# Changing a minibinder against a PemK/MazF toxin

The target is a type II toxin-antitoxin system PemK/MazF family toxin from Weissella cibaria.

Target sequence: MNKNRFSFGDVIYADFGEIPDESHPNHEQAGRRPAVVVSNGDEVKGNYLLTVVPITNSNQNRNPFSIDLSSYDVSHVTGNILINQLRTIDKDARNVKFLVTLTDPELLEELKYSMKLWMGLVE

Starting binder: MSEEAREKFASFLESFVSTLFFQFKSDDSMSPDDAFDMFLSFVDVIRAVIDDPEEREEAEEFFEEAMKAFEKLLEEEERRRRR

This is the structural model for those sequences.
């Protein structure tokens, strides 16, 4: 799919940079992987920018800032949304490609709540 | 905001500024204006998740401080790049 404008709840693939190795461990998510768009579209000057939270298949049972997608009926994407690895990326530089849009209102509310929790805005 | 929330939010913003600055340092093709646009885009995401108008207004003071810190870092790095 050749979508070039993204909104909150869209899932995309993007290139997240170098894959860590054993001599320089990096806990950040790297490589090409899915992510959820959390920015609100293209009204700001930086409409070439997206703010996203990456998705991993790694076990996140002890990560309070993760959302397990298996708890929701979501097509074409599995794994855990990592709220605490939120980042802003350039659409073209990161080779962004659309996958699917999340439409479950409970999932979208959980995403917003988890973002507030990570930011320290809720208890 | 409670005092605990204010401390956590300030710490969060410091981490965000550091992360964004690292992205800027890692990409010689990114101008300071590009990096600043990324900062503003991220601030807009934070504004969108704050429902309470009083909290939203209070957060603006934190955004101003983070913006000043980020601008200083960008200016310093730009001077280093020109040597």
């Amino acid at each position: 799919m050749n979508k070039n404008r993204f909104s909150f709840g869209d899932v995309i693939y993007a290139d997240f940079g170098e894959i860590p190795d054993e001599s320089h461990p990096n806990h950040e998510q790297a490589g090409r992987r899915p992510a959820v768009v959390v920015s609100n579209g293209d009204e700001v000057k930086g409409n070439y920018l997206l703010t996203v939270v990456p998705i991993t298949n790694s076990n996140q049972n002890r990560n309070p800032f993760s959302i397990d997608l298996s708890s929701y009926d979501v097509s074409h994407v599995t794994g855990n949304i990592l709220i605490n690895q939120l980042r802003t990326i350039d659409k073209d530089a990161r080779n962004v490609k659309f996958l699917v849009t999340l439409t479950d209102p409970e999932l979208l509310e959980e995403l917003k709540y988890s973002m507030k929790l990570w930011m320290g805005l809720v208890e | 905001m409670s005092e605990e929330a204010r401390e956590k939010f300030a710490s969060f913003l410091e981490s965000f500024v550091s992360t964004l600055f690292f992205q800027f340092k890692s990409d010689d093709s990114m101008s300071p204006d590009d990096a600043f646009d990324m900062f503003l885009s991220f601030v807009d995401v934070i504004r969108a998740v704050i429902d309470d108008p009083e909290e939203r207004e209070e957060a603006e003071e934190f955004f101003e401080e983070a913006m000043k810190a980020f601008e200083k870092l960008l200016e310093e790095e730009e001077r280093r790049r020109r040597r």

All structures and outcomes here come from calculation, not from experiment.

## Helix 2 and the following loop

Round 1. Binder D37 grazes target Y48 and L49, and binder S41 grazes target L49 and T51. What do D37V and S41M do?

Prediction: The rank is about the same, so the starting binder remains the working design. M41 rests against target V44, L49, L50 and T88. Binder M38 loses its packing on target L49, and binder D44 nears the like-charged target E43, perhaps offsetting that contact.

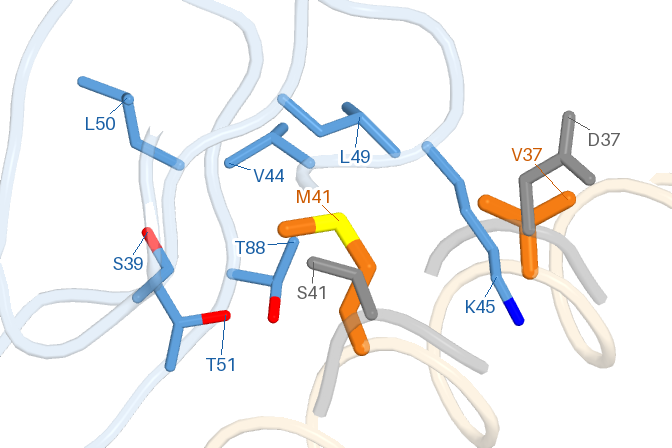
S41M and D37V near target V44, K45, L49, L50 and T88, with old side chains gray, new ones orange and target residues blue. Throughout, dashed lines are the polar contacts of just the one model drawn; some don't hold up in repeat predictions, and the text doesn't count them.

Round 2. Binder A48 has no stable contact, while D51 forms a salt bridge with target K116. How do A48S and D51G fare?

Prediction: Predicted affinity is essentially unchanged, and neither change is kept. S48 brushes target V38 and N40, and binder D37 gains a hydrogen bond to target Y48. The salt bridge disappears, suggesting it is dispensable.

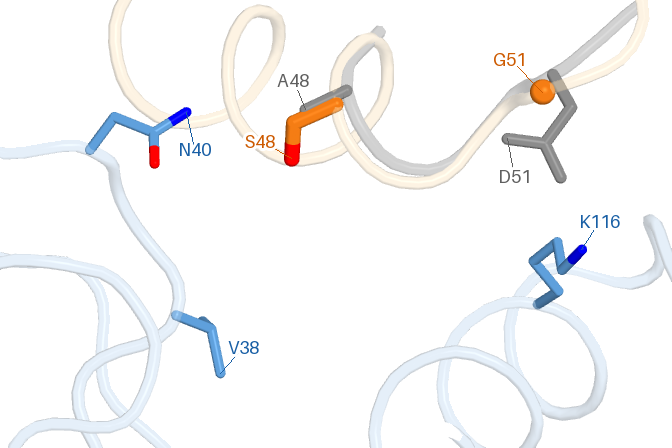
D51G and A48S with target V38, N40 and K116.

Round 3. Binder V45 sits against target V38, S39 and T51, I50 meets target L121, and D51 pairs with target K116. What follows from V45N, I50Y and D51Y?

Prediction: The variant ranks far lower and is dropped. It cannot be placed reliably on the target. Burying a polar amide at position 45 may be costly, but the changes are not tested separately.

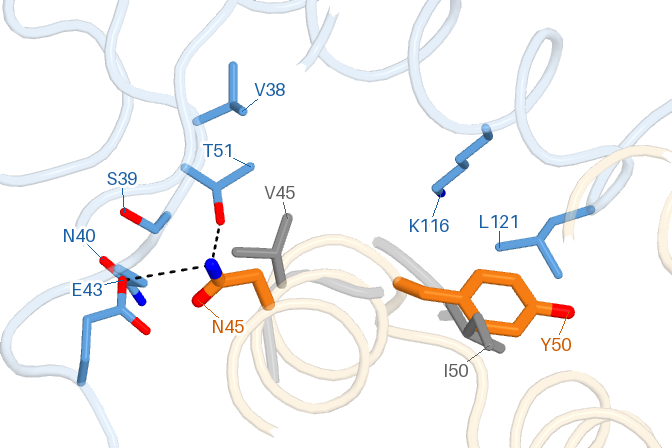
V45N and I50Y with target V38, S39, T51 and L121.

## Nonpolar contacts on both helices

Round 4. Binder F9 lies against target L121, and binder D34 has no lasting contact. What about F9V with D34G?

Prediction: A large predicted loss leaves the working design as it is. No dependable binding arrangement emerges. Valine may underfill the ring's space, and glycine may weaken helix 2.

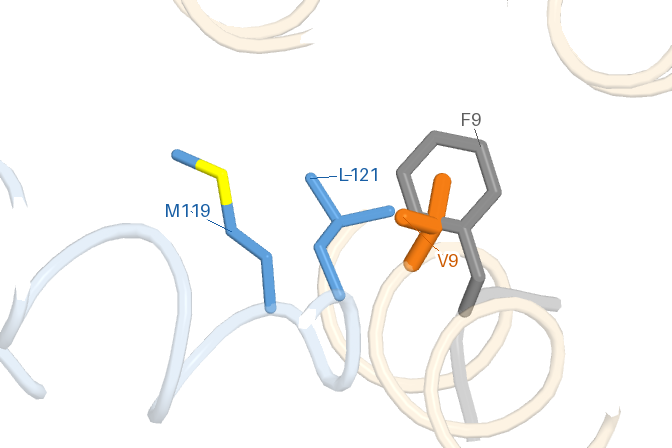
F9V, laid onto the earlier design's pose, with target M119 and L121.

Round 5. Binder D44 lacks a steady partner, while V49 contacts target M115 and K116. What do D44N and V49I bring?

Prediction: Predicted affinity increases, and this becomes the working design. I49 keeps both contacts and also reaches target F8 and K112, while N44 skims target E43 and V44. A larger nonpolar side chain may fill the site better, and removing an acid near target E43 may also help.

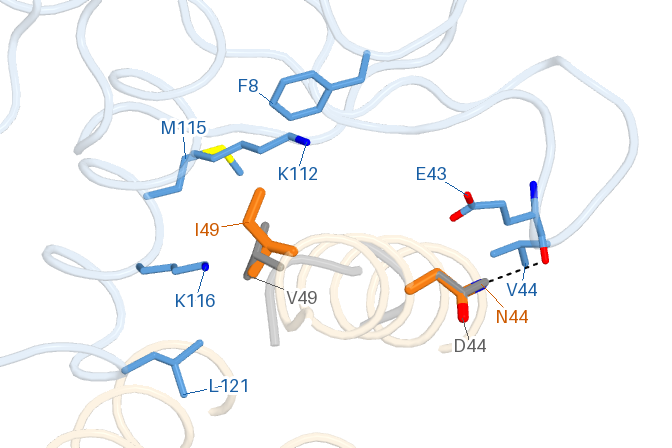
V49I and D44N with target F8, E43, V44, K112, M115 and K116.

Round 6. Binder F42 rests on target L86, and binder I50 on target L121. How does the calculation treat F42V and I50Y?

Prediction: They are strongly disfavored and set aside. The binder's placement becomes uncertain. I50Y also features in the loss in round 3, so tyrosine may fit poorly, though shrinking F42 could leave a gap too.

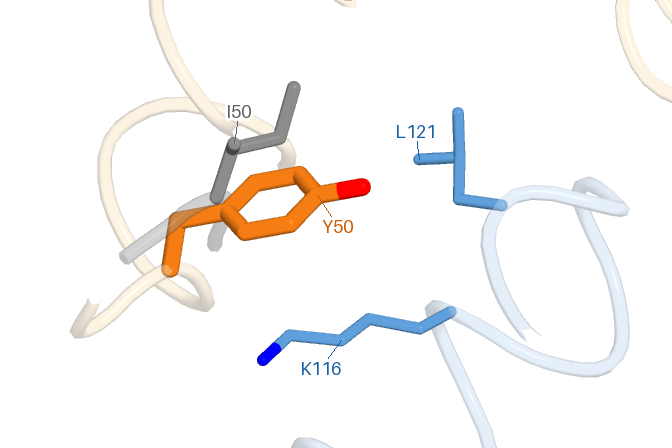
I50Y with target K116 and L121.

Round 7. On helix 1, K8 touches target G120, and F12 covers target W118 and M119. What happens with K8M and F12Y?

Prediction: The variant ranks lower and is not kept. Both positions retain their partners, and binder F42 and I49 add contact with target M119, so the contacts do not explain the result.

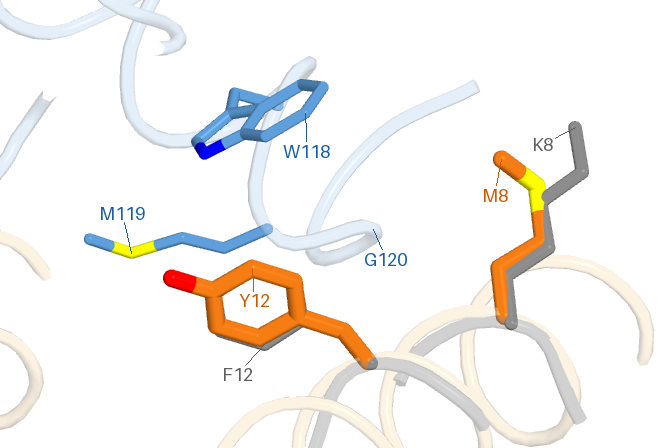
F12Y and K8M with target W118, M119 and G120.

Round 8. Binder F12 meets target W118 and M119, while binder L40 meets target V44. What is the effect of F12E and L40E?

Prediction: Predicted affinity holds about level, and the working design stays. E12 keeps both contacts and hydrogen-bonds to target W118, while E40 has no steady partner. The new bond, with extra packing by binder F9, M38 and F42, may compensate for the missing ring.

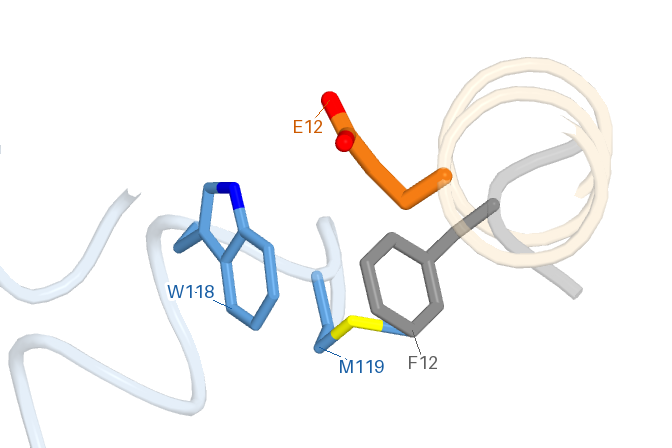
F12E with target W118 and M119.

Round 9. Binder E4 lies near the like-charged target E123, and binder F9 leans on target L121. Where do E4D and F9D lead?

Prediction: Predicted affinity decreases sharply, and the pair is discarded. The binder shifts, D9 only grazes target G120, and binder I50 and D51 lose their contacts with target L121 and K116. A charge probably suits the leucine's surface poorly, outweighing any relief from repulsion at position 4.

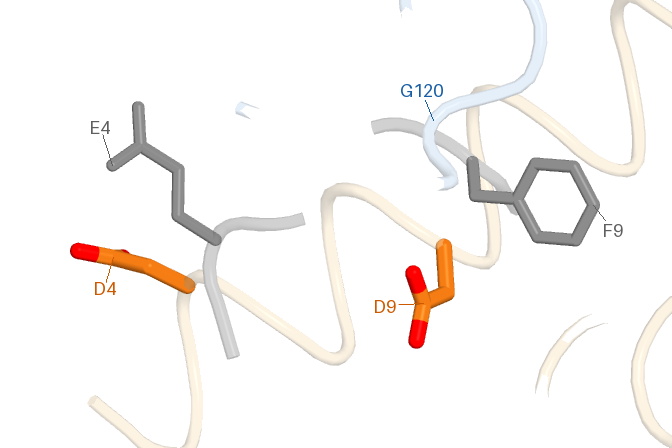
F9D and E4D with target G120, the old binder laid onto the new pose.

Round 10. Binder L40 touches target V44, and binder V45 nestles against target V38, S39 and T51. How do L40M and V45N compare?

Prediction: They rank far lower and are dropped. The modelled complex is unreliable, as in round 3. Both rounds include V45N, which suggests that this site needs a nonpolar side chain.

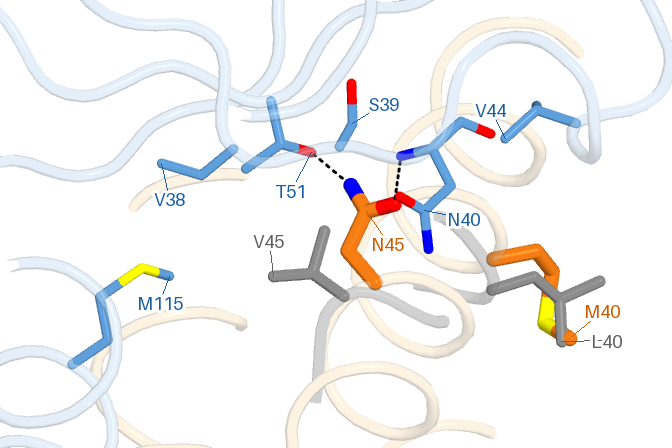
V45N and L40M with target V38, S39, V44 and T51.

Round 11. Binder F9 contacts target L121, while binder M38 now only brushes target L49 and T88. What comes of F9Y and M38S?

Prediction: The predicted loss is large, and neither is carried forward. No trustworthy pose results. Tyrosine's hydroxyl may be hard to accommodate beside the leucine, although M38S could contribute.

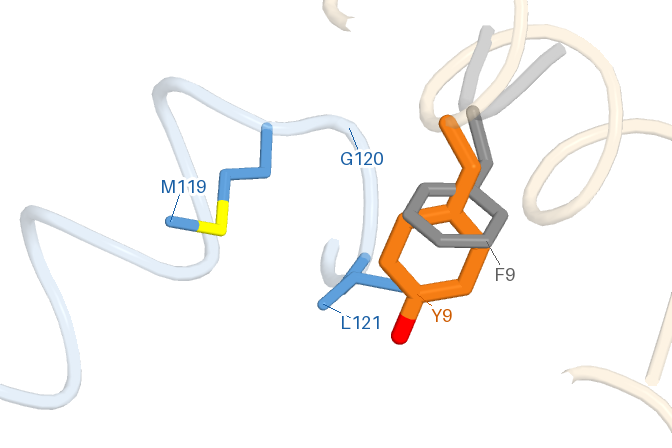
F9Y, laid onto the earlier design's pose, with target M119, G120 and L121.

Round 12. Binder F12 lies over target W118 and M119, and binder F42 over target L86. What if they change together, as F12M and F42D?

Prediction: The calculation strongly disfavors the pair, so the working design stands. The binding geometry is unresolved. Since position 12 accepts glutamate in round 8, the likelier cause is a charge facing target L86.

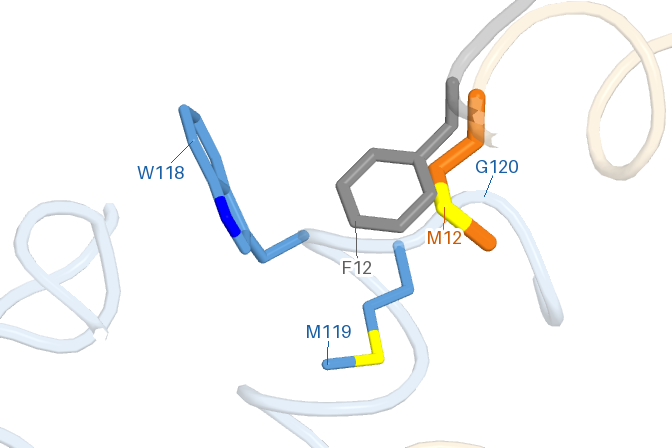
F12M with target W118, M119 and G120.

## Charged positions along helix 2

Round 13. Binder D37 now touches target V44 and forms a salt bridge with target K45, while binder R47 has no stable contact. What do D37G and R47E do?

Prediction: Predicted affinity is much lower, and both are left behind. G37 merely skims target L49, and E47 finds no partner. Valine at 37 is tolerated in round 1, so glycine's flexibility or the charge reversal at 47 may matter more than the lost bridge.

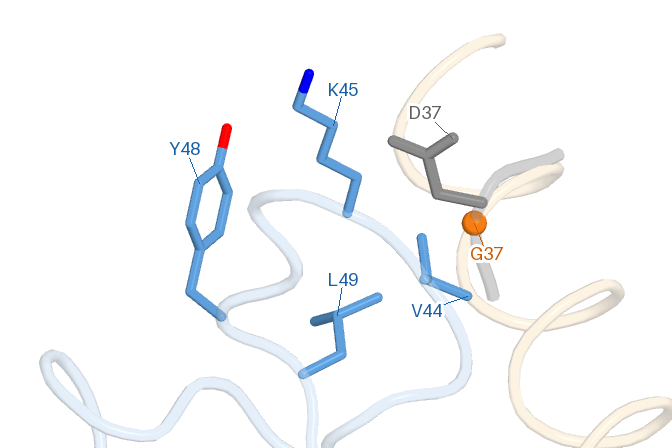
D37G with target V44, K45, Y48 and L49.

Round 14. Binder D34 makes no consistent contact, and A48 lightly touches target N40. How do D34R and A48N fare?

Prediction: The variant ranks higher and becomes the working design. R34 lies against target Y48 and forms a salt bridge with target D90, while N48 still just brushes target N40. Binder F42 and I49 reach target M119, and I49 gains a backbone hydrogen bond to target K116. Arginine's reach plausibly helps, though its effect is not isolated.

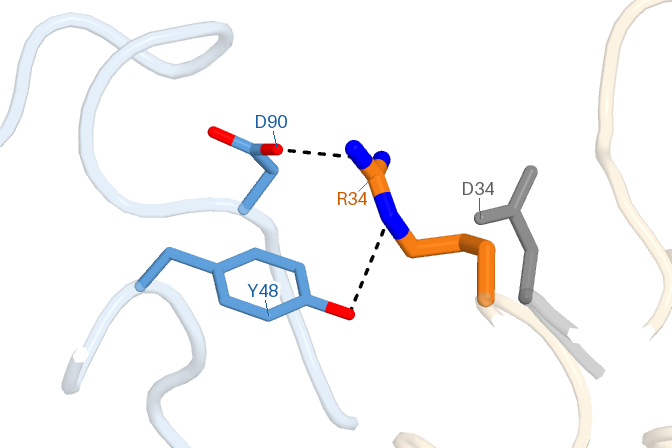
D34R with target Y48 and D90.

## Around the target's C-terminal stretch

Round 15. Binder F9 meets target L121, F12 meets target W118 and M119, and I46 also meets that methionine. What results from F9L, F12Y and I46L?

Prediction: A large predicted loss rules the set out. L9 and L46 keep their partners, but Y12 loses target W118, and binder R34 and M38 lose packing on target Y48 and T88. Side-chain shape may matter here as well as nonpolar character.

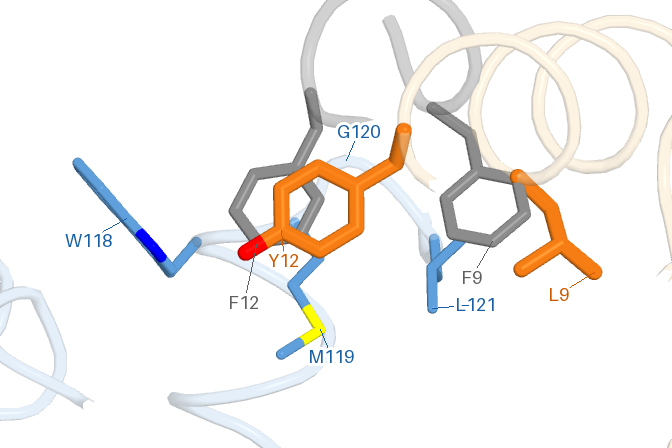
F12Y and F9L with target W118, M119, G120 and L121.

Round 16. Binder K8, M38 and I46 contact target G120, T88 and M119, respectively. What about K8S, M38E and I46V?

Prediction: The calculation favors the set, which becomes the working design. All three retain their partners. Binder R34 adds contact with target L49 but loses its bridge to target D90. Smaller side chains at 8 and 46 may ease the fit, though the contacts offer no clear explanation.

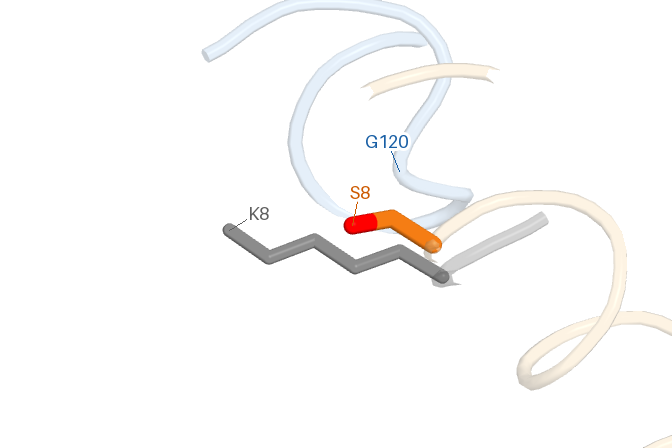
K8S with target G120.

Round 17. Binder A5 grazes target G120, L121 and E123, and binder L40 now has no steady partner. What do A5V and L40E bring?

Prediction: The rank hardly moves, and neither is kept. V5 settles against target L121 and V122, E40 brushes target K45, and binder S8 hydrogen-bonds to the backbone of target G120. These contacts may be too peripheral to add much.

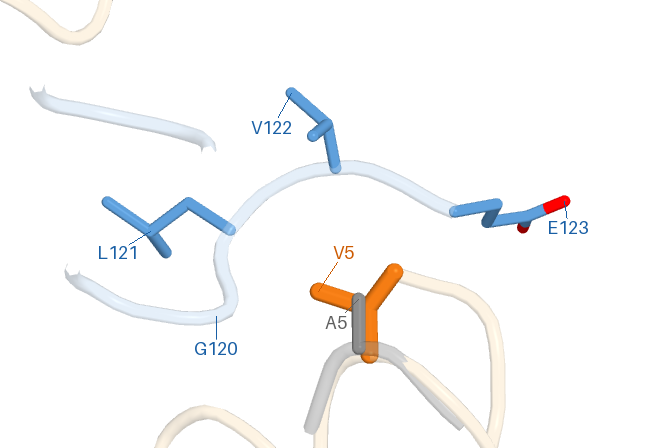
A5V with target G120, L121, V122 and E123.

## The whole interface

The best design comes from round 16 and carries K8S, D34R, M38E, D44N, I46V, A48N and V49I. It ranks far higher than the start, and its interface is predicted with confidence.

Final binder: MSEEARESFASFLESFVSTLFFQFKSDDSMSPDRAFDEFLSFVNVVRNIIDDPEEREEAEEFFEEAMKAFEKLLEEEERRRRR

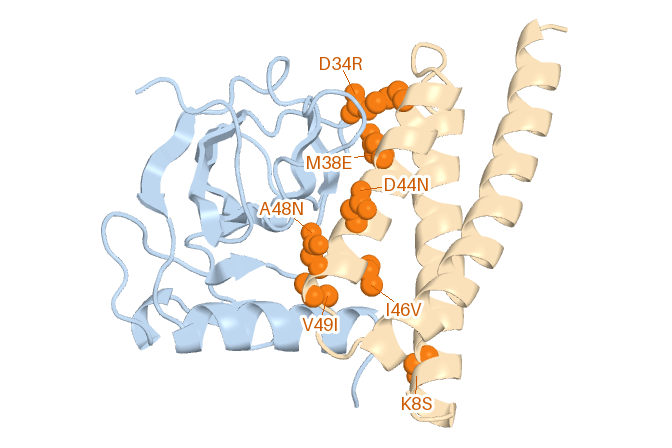
The final complex, with the target pale blue, the binder pale orange and side chains that differ from the start as orange spheres.

The predictions favor a nonpolar core on the binder: phenylalanine at 9 and isoleucine at 50 against target L121, phenylalanine at 42 against target L86 and M119, and valine at 45 against target V38, S39 and T51. Valine at 46 and isoleucine at 49 also cover target M119, with the latter reaching target M115 and K116. Binder position 12, facing target W118, accepts phenylalanine or, in one pairing, glutamate.

Around that core, the favored design places serine at 8 by target G120, arginine at 34 by target Y48 and L49, and a neutral side chain at 44. Binder D37 and S41 hydrogen-bond to target Y48 and T51.

The predictions disfavor variants that replace binder F9 or F42, or that carry asparagine at 45, tyrosine at 12 or 50, or glycine at 34 or 37. Because every round combines changes, each of these preferences remains an inference.